The site on this Ignavibacteriota thioesterase posed a mixed chemical problem: nonpolar side chains lay among acidic and basic ones, across helices and strands. A nanobody had to cover the greasy surface while accommodating the charges and polar backbone beside it. All structures and binding effects described here were computed, and none was measured.

Target sequence: MINKEEKLITYSESIIVNTYDIDAAGHVNNIVNIRWIENLRNGIFDSIYPVQKMLENKLYPVVVSTEAKYKKQIKLNDKPVGIIELSGFHHGIYTFNITVKVENHIVFTAVQKCVVINLTENKMIAKYIKDYIY

Starting nanobody: QVQLVESGGGLVQAGGSLRLSCAASGSTSGINLMGWYRQAPGKERELVAAISRSGGLIYYADSVKGRFTISRDNAKNTVYLQMNSLKPEDTAVYYCAAIDTSTAQQYWGQGTQVTVSS

Folding the sequences together gives this model.
Amino acid sequence: MINKEEKLITYSESIIVNTYDIDAAGHVNNIVNIRWIENLRNGIFDSIYPVQKMLENKLYPVVVSTEAKYKKQIKLNDKPVGIIELSGFHHGIYTFNITVKVENHIVFTAVQKCVVINLTENKMIAKYIKDYIY
Amino acid sequence: QVQLVESGGGLVQAGGSLRLSCAASGSTSGINLMGWYRQAPGKERELVAAISRSGGLIYYADSVKGRFTISRDNAKNTVYLQMNSLKPEDTAVYYCAAIDTSTAQQYWGQGTQVTVSS
């Protein structure tokens, strides 16, 4: 009778490489990938619970860890695609897997963990965001 | 190591206006959400307004909507709260707050007194 299969939550977007992302050697600075993860995370939250609606409820997402692996350098004329997946949720911690590809080759991967905090009490919330606000 | 310095508080008659400023200094590159809390004597501290770095995400408490406007100047690392149509109920110490969303570190200012006389 009651079997529920949860849909895989993913988000992807094309990434624009800007001239200000490029270091003196002509390659994307590794720190710039962290900014791209932030954009992907905001995008995937639209499928979980939009950040604007979180803020209306005095909630906001913050990062607790990022483990990044830089596989290939990225250049100005590359057209990267970023892919983010919600791979787990445990005691208020969202785990995201991130992959950036150029011409379908992986150039960057990361695992990022984040939590949602209550802005009034300055505490993380332990429930999945949809269950907390419900 | 972020320091927040508020200014612009004071005494004003009901119906009047004040503009609060909060300048952030130090290692500010991770600061995303900035905002204002207030606390009146004997009351719990409440979030009044907040604004993201891009300005695309904004919060106002119901009690101040339409009267208060939050804005920020990222070149100066400064957030502003324009408070119009002030009421005696707005009397409180106003605290600036900032969140580094990459480390979850919060920072607080020392507070500035706003007093609205009837």
């Amino acid at each position: 009778m009651i079997n529920k299969e949860e849909k895989l939550i993913t988000y992807s977007e094309s990434i624009i490489v800007n001239t200000y992302d490029i270091d003196a050697a002509g390659h994307v600075n590794n720190i710039v990938n962290i900014r791209w993860i932030e954009n992907l995370r905001n995008g995937i939250f639209d499928s979980i619970y939009p950040v604007q609606k979180m803020l209306e409820n005095k909630l906001y997402p913050v990062v607790v860890s990022t483990e990044a692996k830089y596989k290939k350098q990225i250049k100005l004329n590359d057209k990267p695609v970023g892919i983010i997946e919600l791979s787990g949720f445990h005691h208020g911690i969202y785990t995201f897997n991130i992959t950036v590809k150029v011409e379908n080759h992986i150039v960057f991967t990361a695992v990022q963990k984040c939590v949602v905090i209550n802005l009034t009490e300055n505490k993380m919330i332990a429930k999945y965001i949809k269950d907390y606000i419900y | 190591q972020v320091q927040l310095v508020e200014s612009g508080g004071g005494l004003v008659q009901a119906g009047g206006s004040l503009r609060l400023s909060c300048a952030a200094s130090g290692s500010t590159s991770g600061i995303n959400l900035m905002g204002w809390y207030r606390q009146a004597p004997g009351k719990e501290r409440e979030l009044v307004a907040a604004i993201s770095r891009s300005g695309g995400l904004i919060y106002y408490a119901d009690s101040v909507k339409g009267r208060f406007t939050i804005s920020r100047d990222n070149a100066k690392n400064t957030v502003y709260l324009q408070m119009n149509s002030l009421k005696p109920e707005d009397t409180a110490v106003y605290y600036c707050a900032a969140i580094d969303t990459s480390t979850a570190q919060q920072y607080w200012g020392q507070g500035t007194q706003v007093t609205v006389s009837s």

Residues are numbered sequentially along each chain, not by an antibody scheme. Every substitution was made in the nanobody, on the best design so far.

The first variant combined S to R at position 52, L to Y at position 57 and Y to H at position 59, which likely disfavored complex formation strongly. In CDR2, S52 had grazed target Y60, L57 had packed against target V51, Q52 and Y60, and Y59 against target L55, E56 and K58. No reliable pose emerged, leaving the cause unresolved.

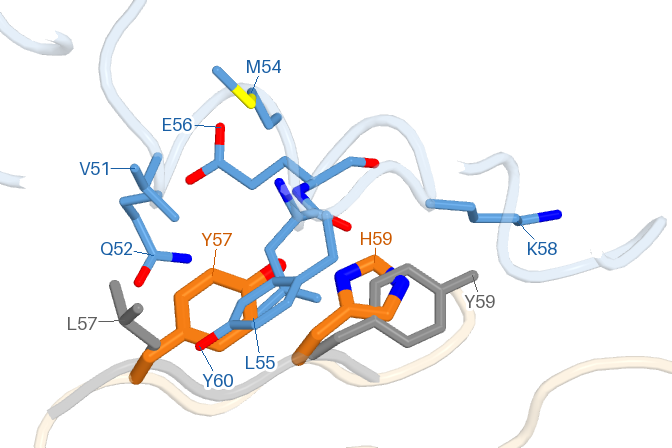
L to Y at position 57 and Y to H at position 59, overlaid on the earlier pose near target V51, Q52 and L55, with old side chains gray, new ones orange and target residues blue. Only one of the repeated predictions is pictured each time, with dashes for its possible hydrogen bonds; only those that persist from model to model count as bonds in the text.

N to M at position 32 with I to M at position 99 underperformed the starting design in predicted binding. In CDR1, N32 had hydrogen-bonded to target Y60, whereas methionine lay against target E38. In CDR3, M99 packed on target V62, which isoleucine had only brushed. That packing may not have repaid the lost hydrogen bond.

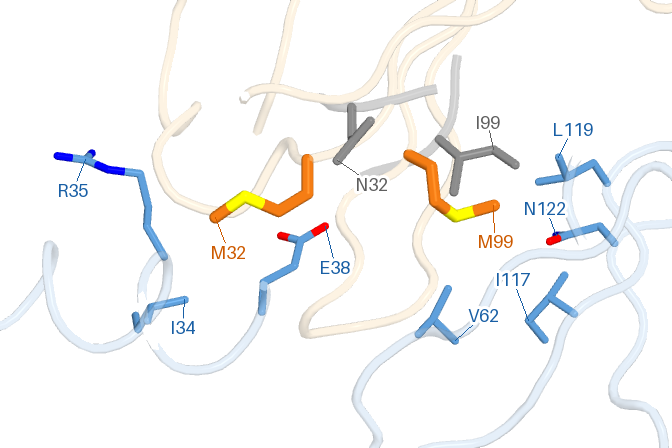
N to M at position 32 and I to M at position 99, near target E38 and V62.

For L to F at position 33, T to N at position 101 and S to P at position 102, the model indicated severely impaired binding. L33 in CDR1 had nestled against target L55, Y60 and L119. In CDR3, T101 had contacted target Y60 and V62 and paired backbones with target V63, which S102 skimmed. A bulky ring or a rigid proline might have disrupted this fit, but no dependable pose showed how.

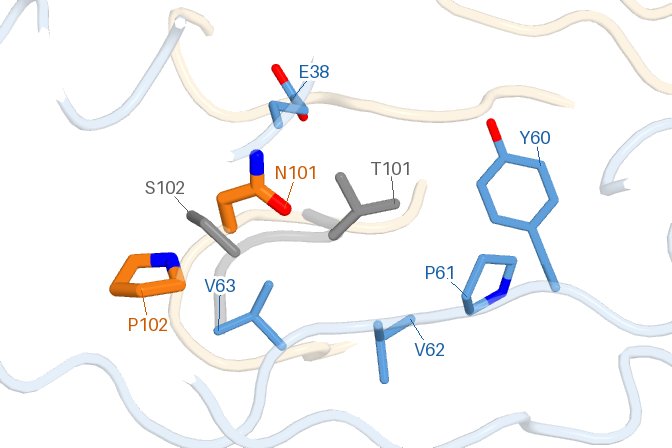
T to N at position 101 and S to P at position 102, overlaid on the earlier pose near target V62 and V63.

L to K at position 57, alone, seemed highly unfavorable to predicted binding. The complex could not be placed with confidence. Perhaps this design depended on leucine's nonpolar contact with target V51, Q52 and Y60.

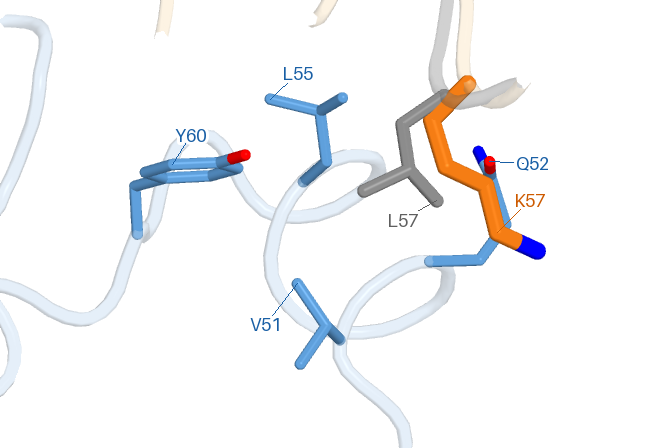
L to K at position 57, overlaid on the earlier pose near target V51, Q52 and Y60.

With Y to L at position 59, modelled engagement of the target waned sharply, and the pose was again uncertain. Tyrosine's broad ring had covered target L55, E56 and K58, and the shorter leucine presumably could not span them.

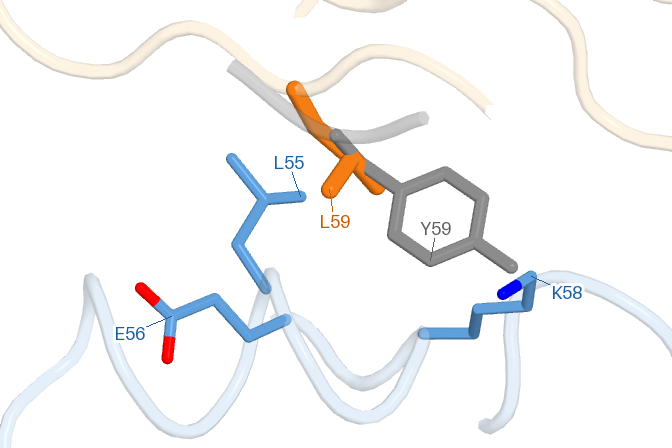
Y to L at position 59, near target L55, E56 and K58.

The change from N to D at position 32 was predicted to help binding. Aspartate kept the hydrogen bond to target Y60 and also packed against it, while nanobody R53 gained a salt bridge to target E38. These gains apparently outweighed having D32 near the like charge of E38, and a carboxylate is a good acceptor for a tyrosine hydroxyl. This became the best design so far.

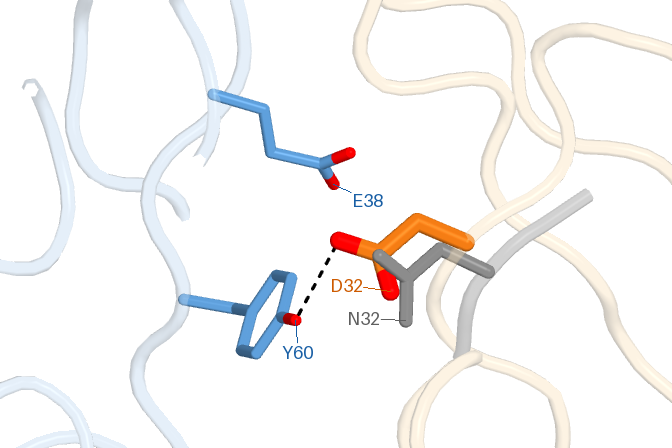
N to D at position 32, near target E38 and Y60.

D to Y at position 32 with I to V at position 58 likely disfavored complex formation by a wide margin. Y32 lay against target E38, abandoning target Y60, and the nanobody's R53 salt bridge disappeared. V58 made a backbone hydrogen bond to target Q52, where isoleucine had just skimmed target L55. The polar losses around position 32 were a plausible cause.

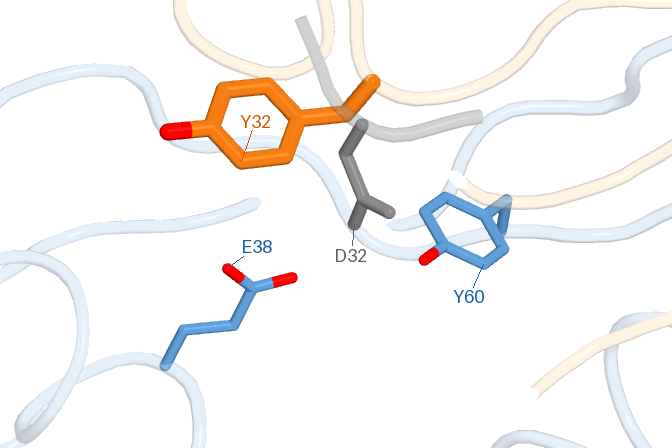
D to Y at position 32, near target E38 and Y60.

Y to N at position 59, A to S at position 104 and Q to L at position 106 together fell far below the best design so far in predicted binding. They replaced the ring over target L55, E56 and K58, and the CDR3 side chains touching target V62 and N122. No credible pose resulted, though the earlier leucine variant suggested that losing Y59 could suffice.

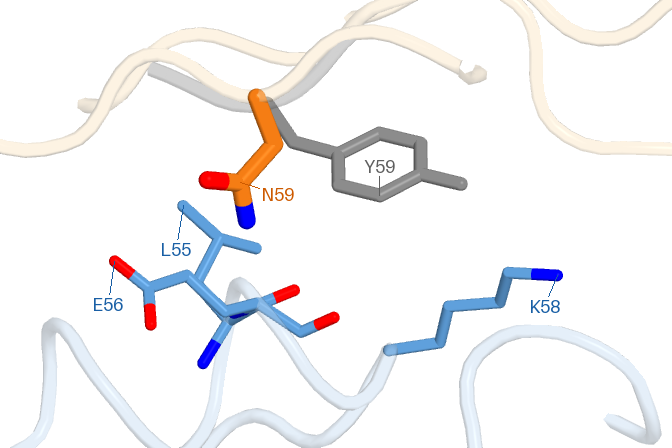
Y to N at position 59, overlaid on the earlier pose near target L55, E56 and K58.

For T to N at position 101 with S to G at position 102, the model indicated improved binding. N101 packed on target V63 and hydrogen-bonded to its backbone, while G102 took over the backbone pairing formerly made by T101. Nanobody I99 also settled against target V62. Glycine's flexibility may have let the loop fit this strand in a way proline could not. Both substitutions were carried forward.

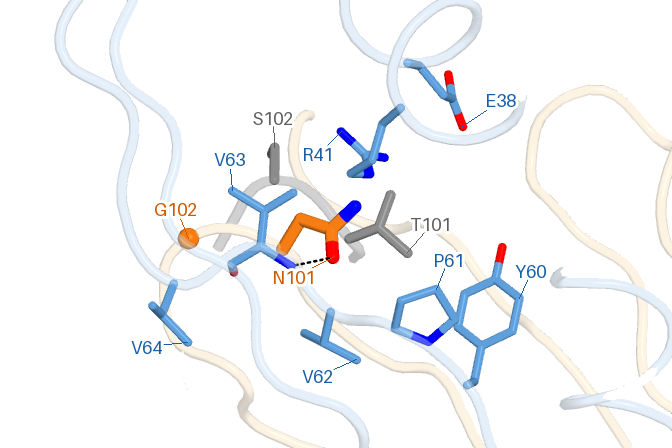
T to N at position 101 and S to G at position 102, near target V62 and V63.

I to V at position 99 seemed inconsequential for predicted binding. Either branched side chain reached target V62, so the extra carbon apparently added little. Isoleucine was retained.

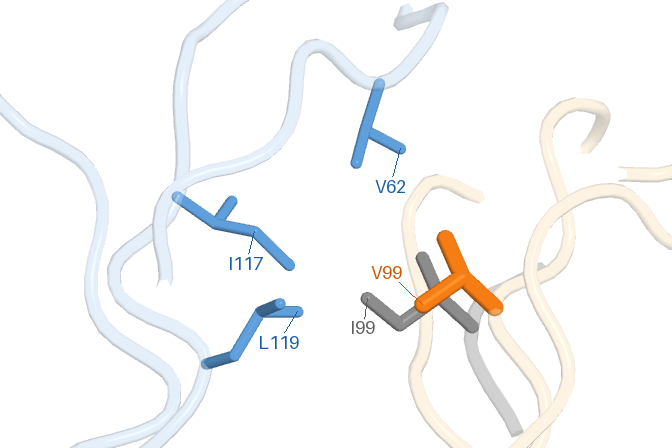
I to V at position 99, near target V62.

With D to N at position 32 and N to T at position 101, computed engagement dropped steeply. N32 still held target Y60 and hydrogen-bonded to target E38, and T101 paired backbones with target V63. However, the nanobody lost the G102 bond to V63 and the I99 contact with target V62. Relieving the charge repulsion at position 32 was evidently not enough to compensate.

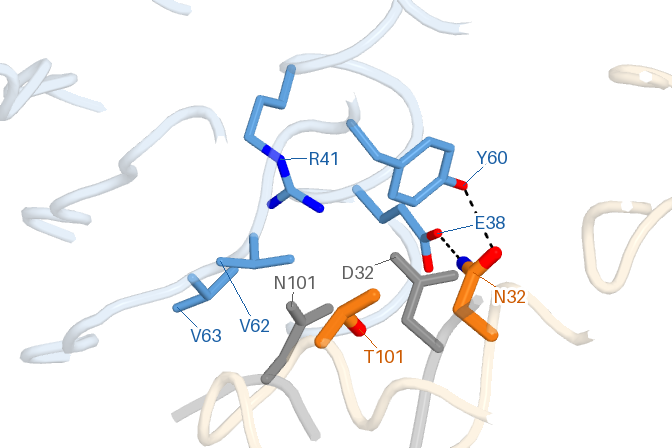
D to N at position 32 and N to T at position 101, near target E38, Y60 and V63.

Changing L to M at position 33 and N to K at position 101 was predicted to hurt binding badly. M33 kept target Y60 but lost target L55 and L119, and K101 merely brushed target V62, V63 and V64, without asparagine's hydrogen bond. Either flexible chain might have fitted less snugly than the residue it replaced.

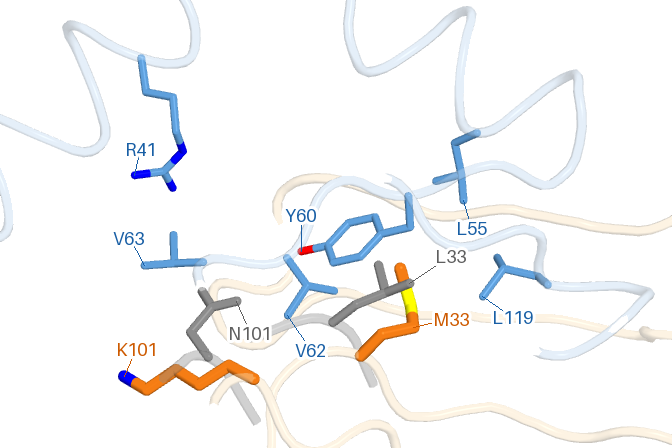
L to M at position 33 and N to K at position 101, near target L55, Y60 and V63.

S to F at position 29, L to K at position 57 and Q to M at position 106 likely favored complex formation. In CDR1, S29 had made no lasting contact, whereas F29 packed against target I31, I34 and R35 and hydrogen-bonded to R35 through its backbone. K57 touched target V51 and Q52 as leucine had, and M106 gave up a hydrogen bond to target N122. The new aromatic contact was the most plausible gain, although it was never isolated. Lysine, damaging earlier, was tolerated in this setting, and all three were carried forward.

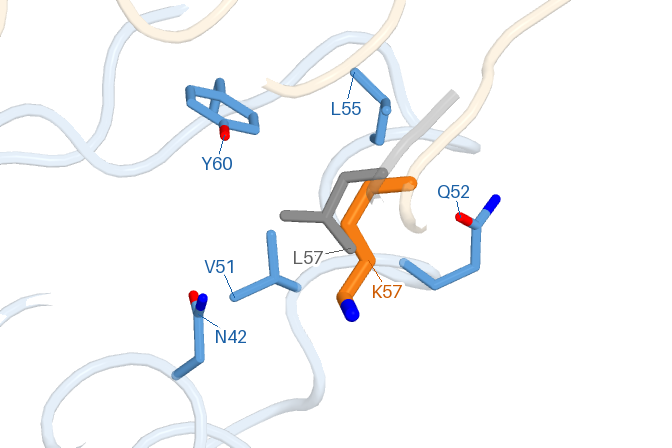
L to K at position 57, near target V51 and Q52.

L to Q at position 33 greatly underperformed the best design so far in modelled binding. Glutamine hydrogen-bonded to target Y60 and still touched target L55, but lost target L119. The pose shifted, breaking the bond from nanobody framework residue Y37 to the L119 backbone and pulling nanobody F29 off target I34. A polar amide appeared ill suited to this hydrophobic patch.

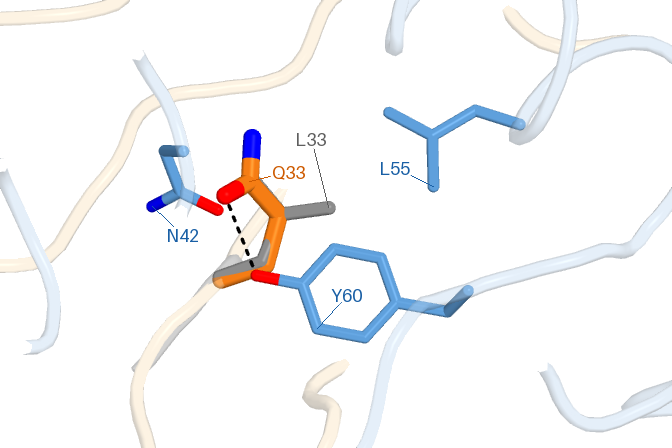
L to Q at position 33, with the old binder overlaid on the new pose near target L55 and Y60.

For D to N at position 32, G to D at position 56 and Y to R at position 59, the model indicated heavily impaired binding, with no trustworthy pose. D32 had held target Y60, G56 in CDR2 had grazed target Q52, and Y59 had rested on target L55 and K58. Arginine beside that lysine might have been repelled, but the effects could not be separated.

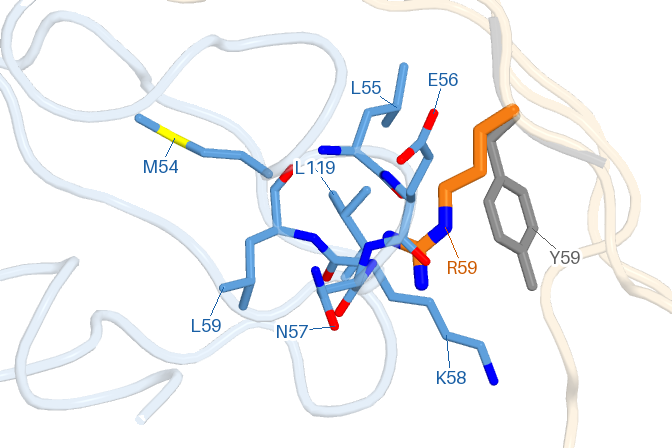
Y to R at position 59, overlaid on the earlier pose near target L55, E56 and K58.

N to T at position 101, alone, seemed unfavorable to predicted binding. Threonine still packed on target V63 but lacked the hydrogen bond to its backbone. This suggested that asparagine's amide contributed in its own right, and N101 stayed.

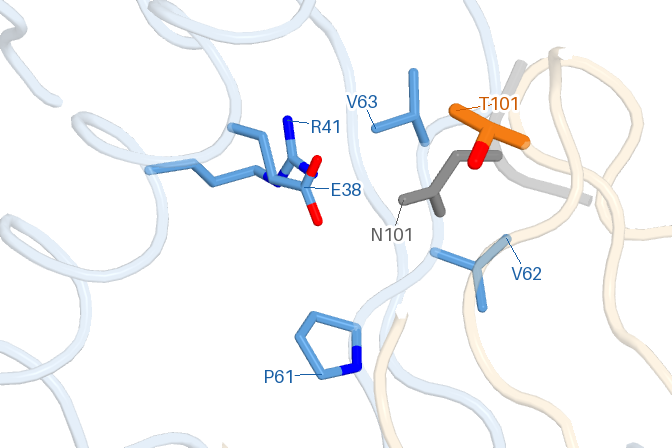
N to T at position 101, near target V62 and V63.

The best design overall carried F29, D32, K57, N101, G102 and M106. It was predicted to bind far better than the start, with a confidently modelled interface.

Final nanobody: QVQLVESGGGLVQAGGSLRLSCAASGSTFGIDLMGWYRQAPGKERELVAAISRSGGKIYYADSVKGRFTISRDNAKNTVYLQMNSLKPEDTAVYYCAAIDNGTAQMYWGQGTQVTVSS

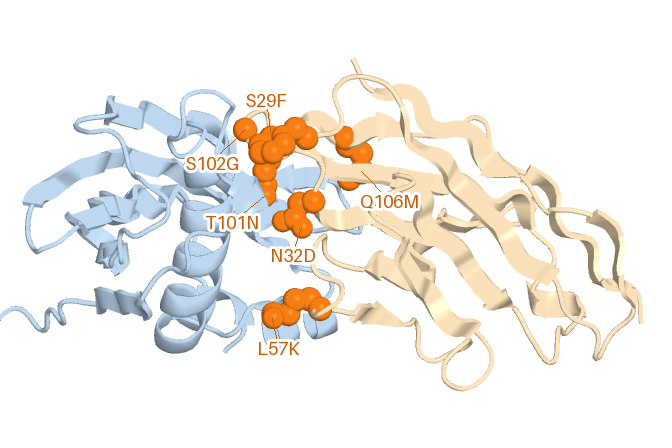
The whole final complex, with the target pale blue, the binder pale orange and side chains differing from the start as orange spheres.

The predictions favored a nanobody with leucine at position 33 against target L55, Y60 and L119, and tyrosine at position 59 over target L55 and K58. They favored aspartate at position 32 bonded to target Y60, with nanobody R53 pairing with target E38. Along target V62 and V63, they favored a branched nonpolar residue at position 99, asparagine at 101 and glycine at 102, the latter two bonding to the strand's backbone. Phenylalanine at position 29, against the target helix bearing I31, I34 and R35, belonged to a favored combination.

The computed results argued against a polar residue at position 33, any tested replacement for Y59, and threonine at 101 beside G102. Large side chains at position 32 also fared poorly, though only in combinations. Lysine at position 57 depended on its context, a reason for caution in moving any substitution between designs.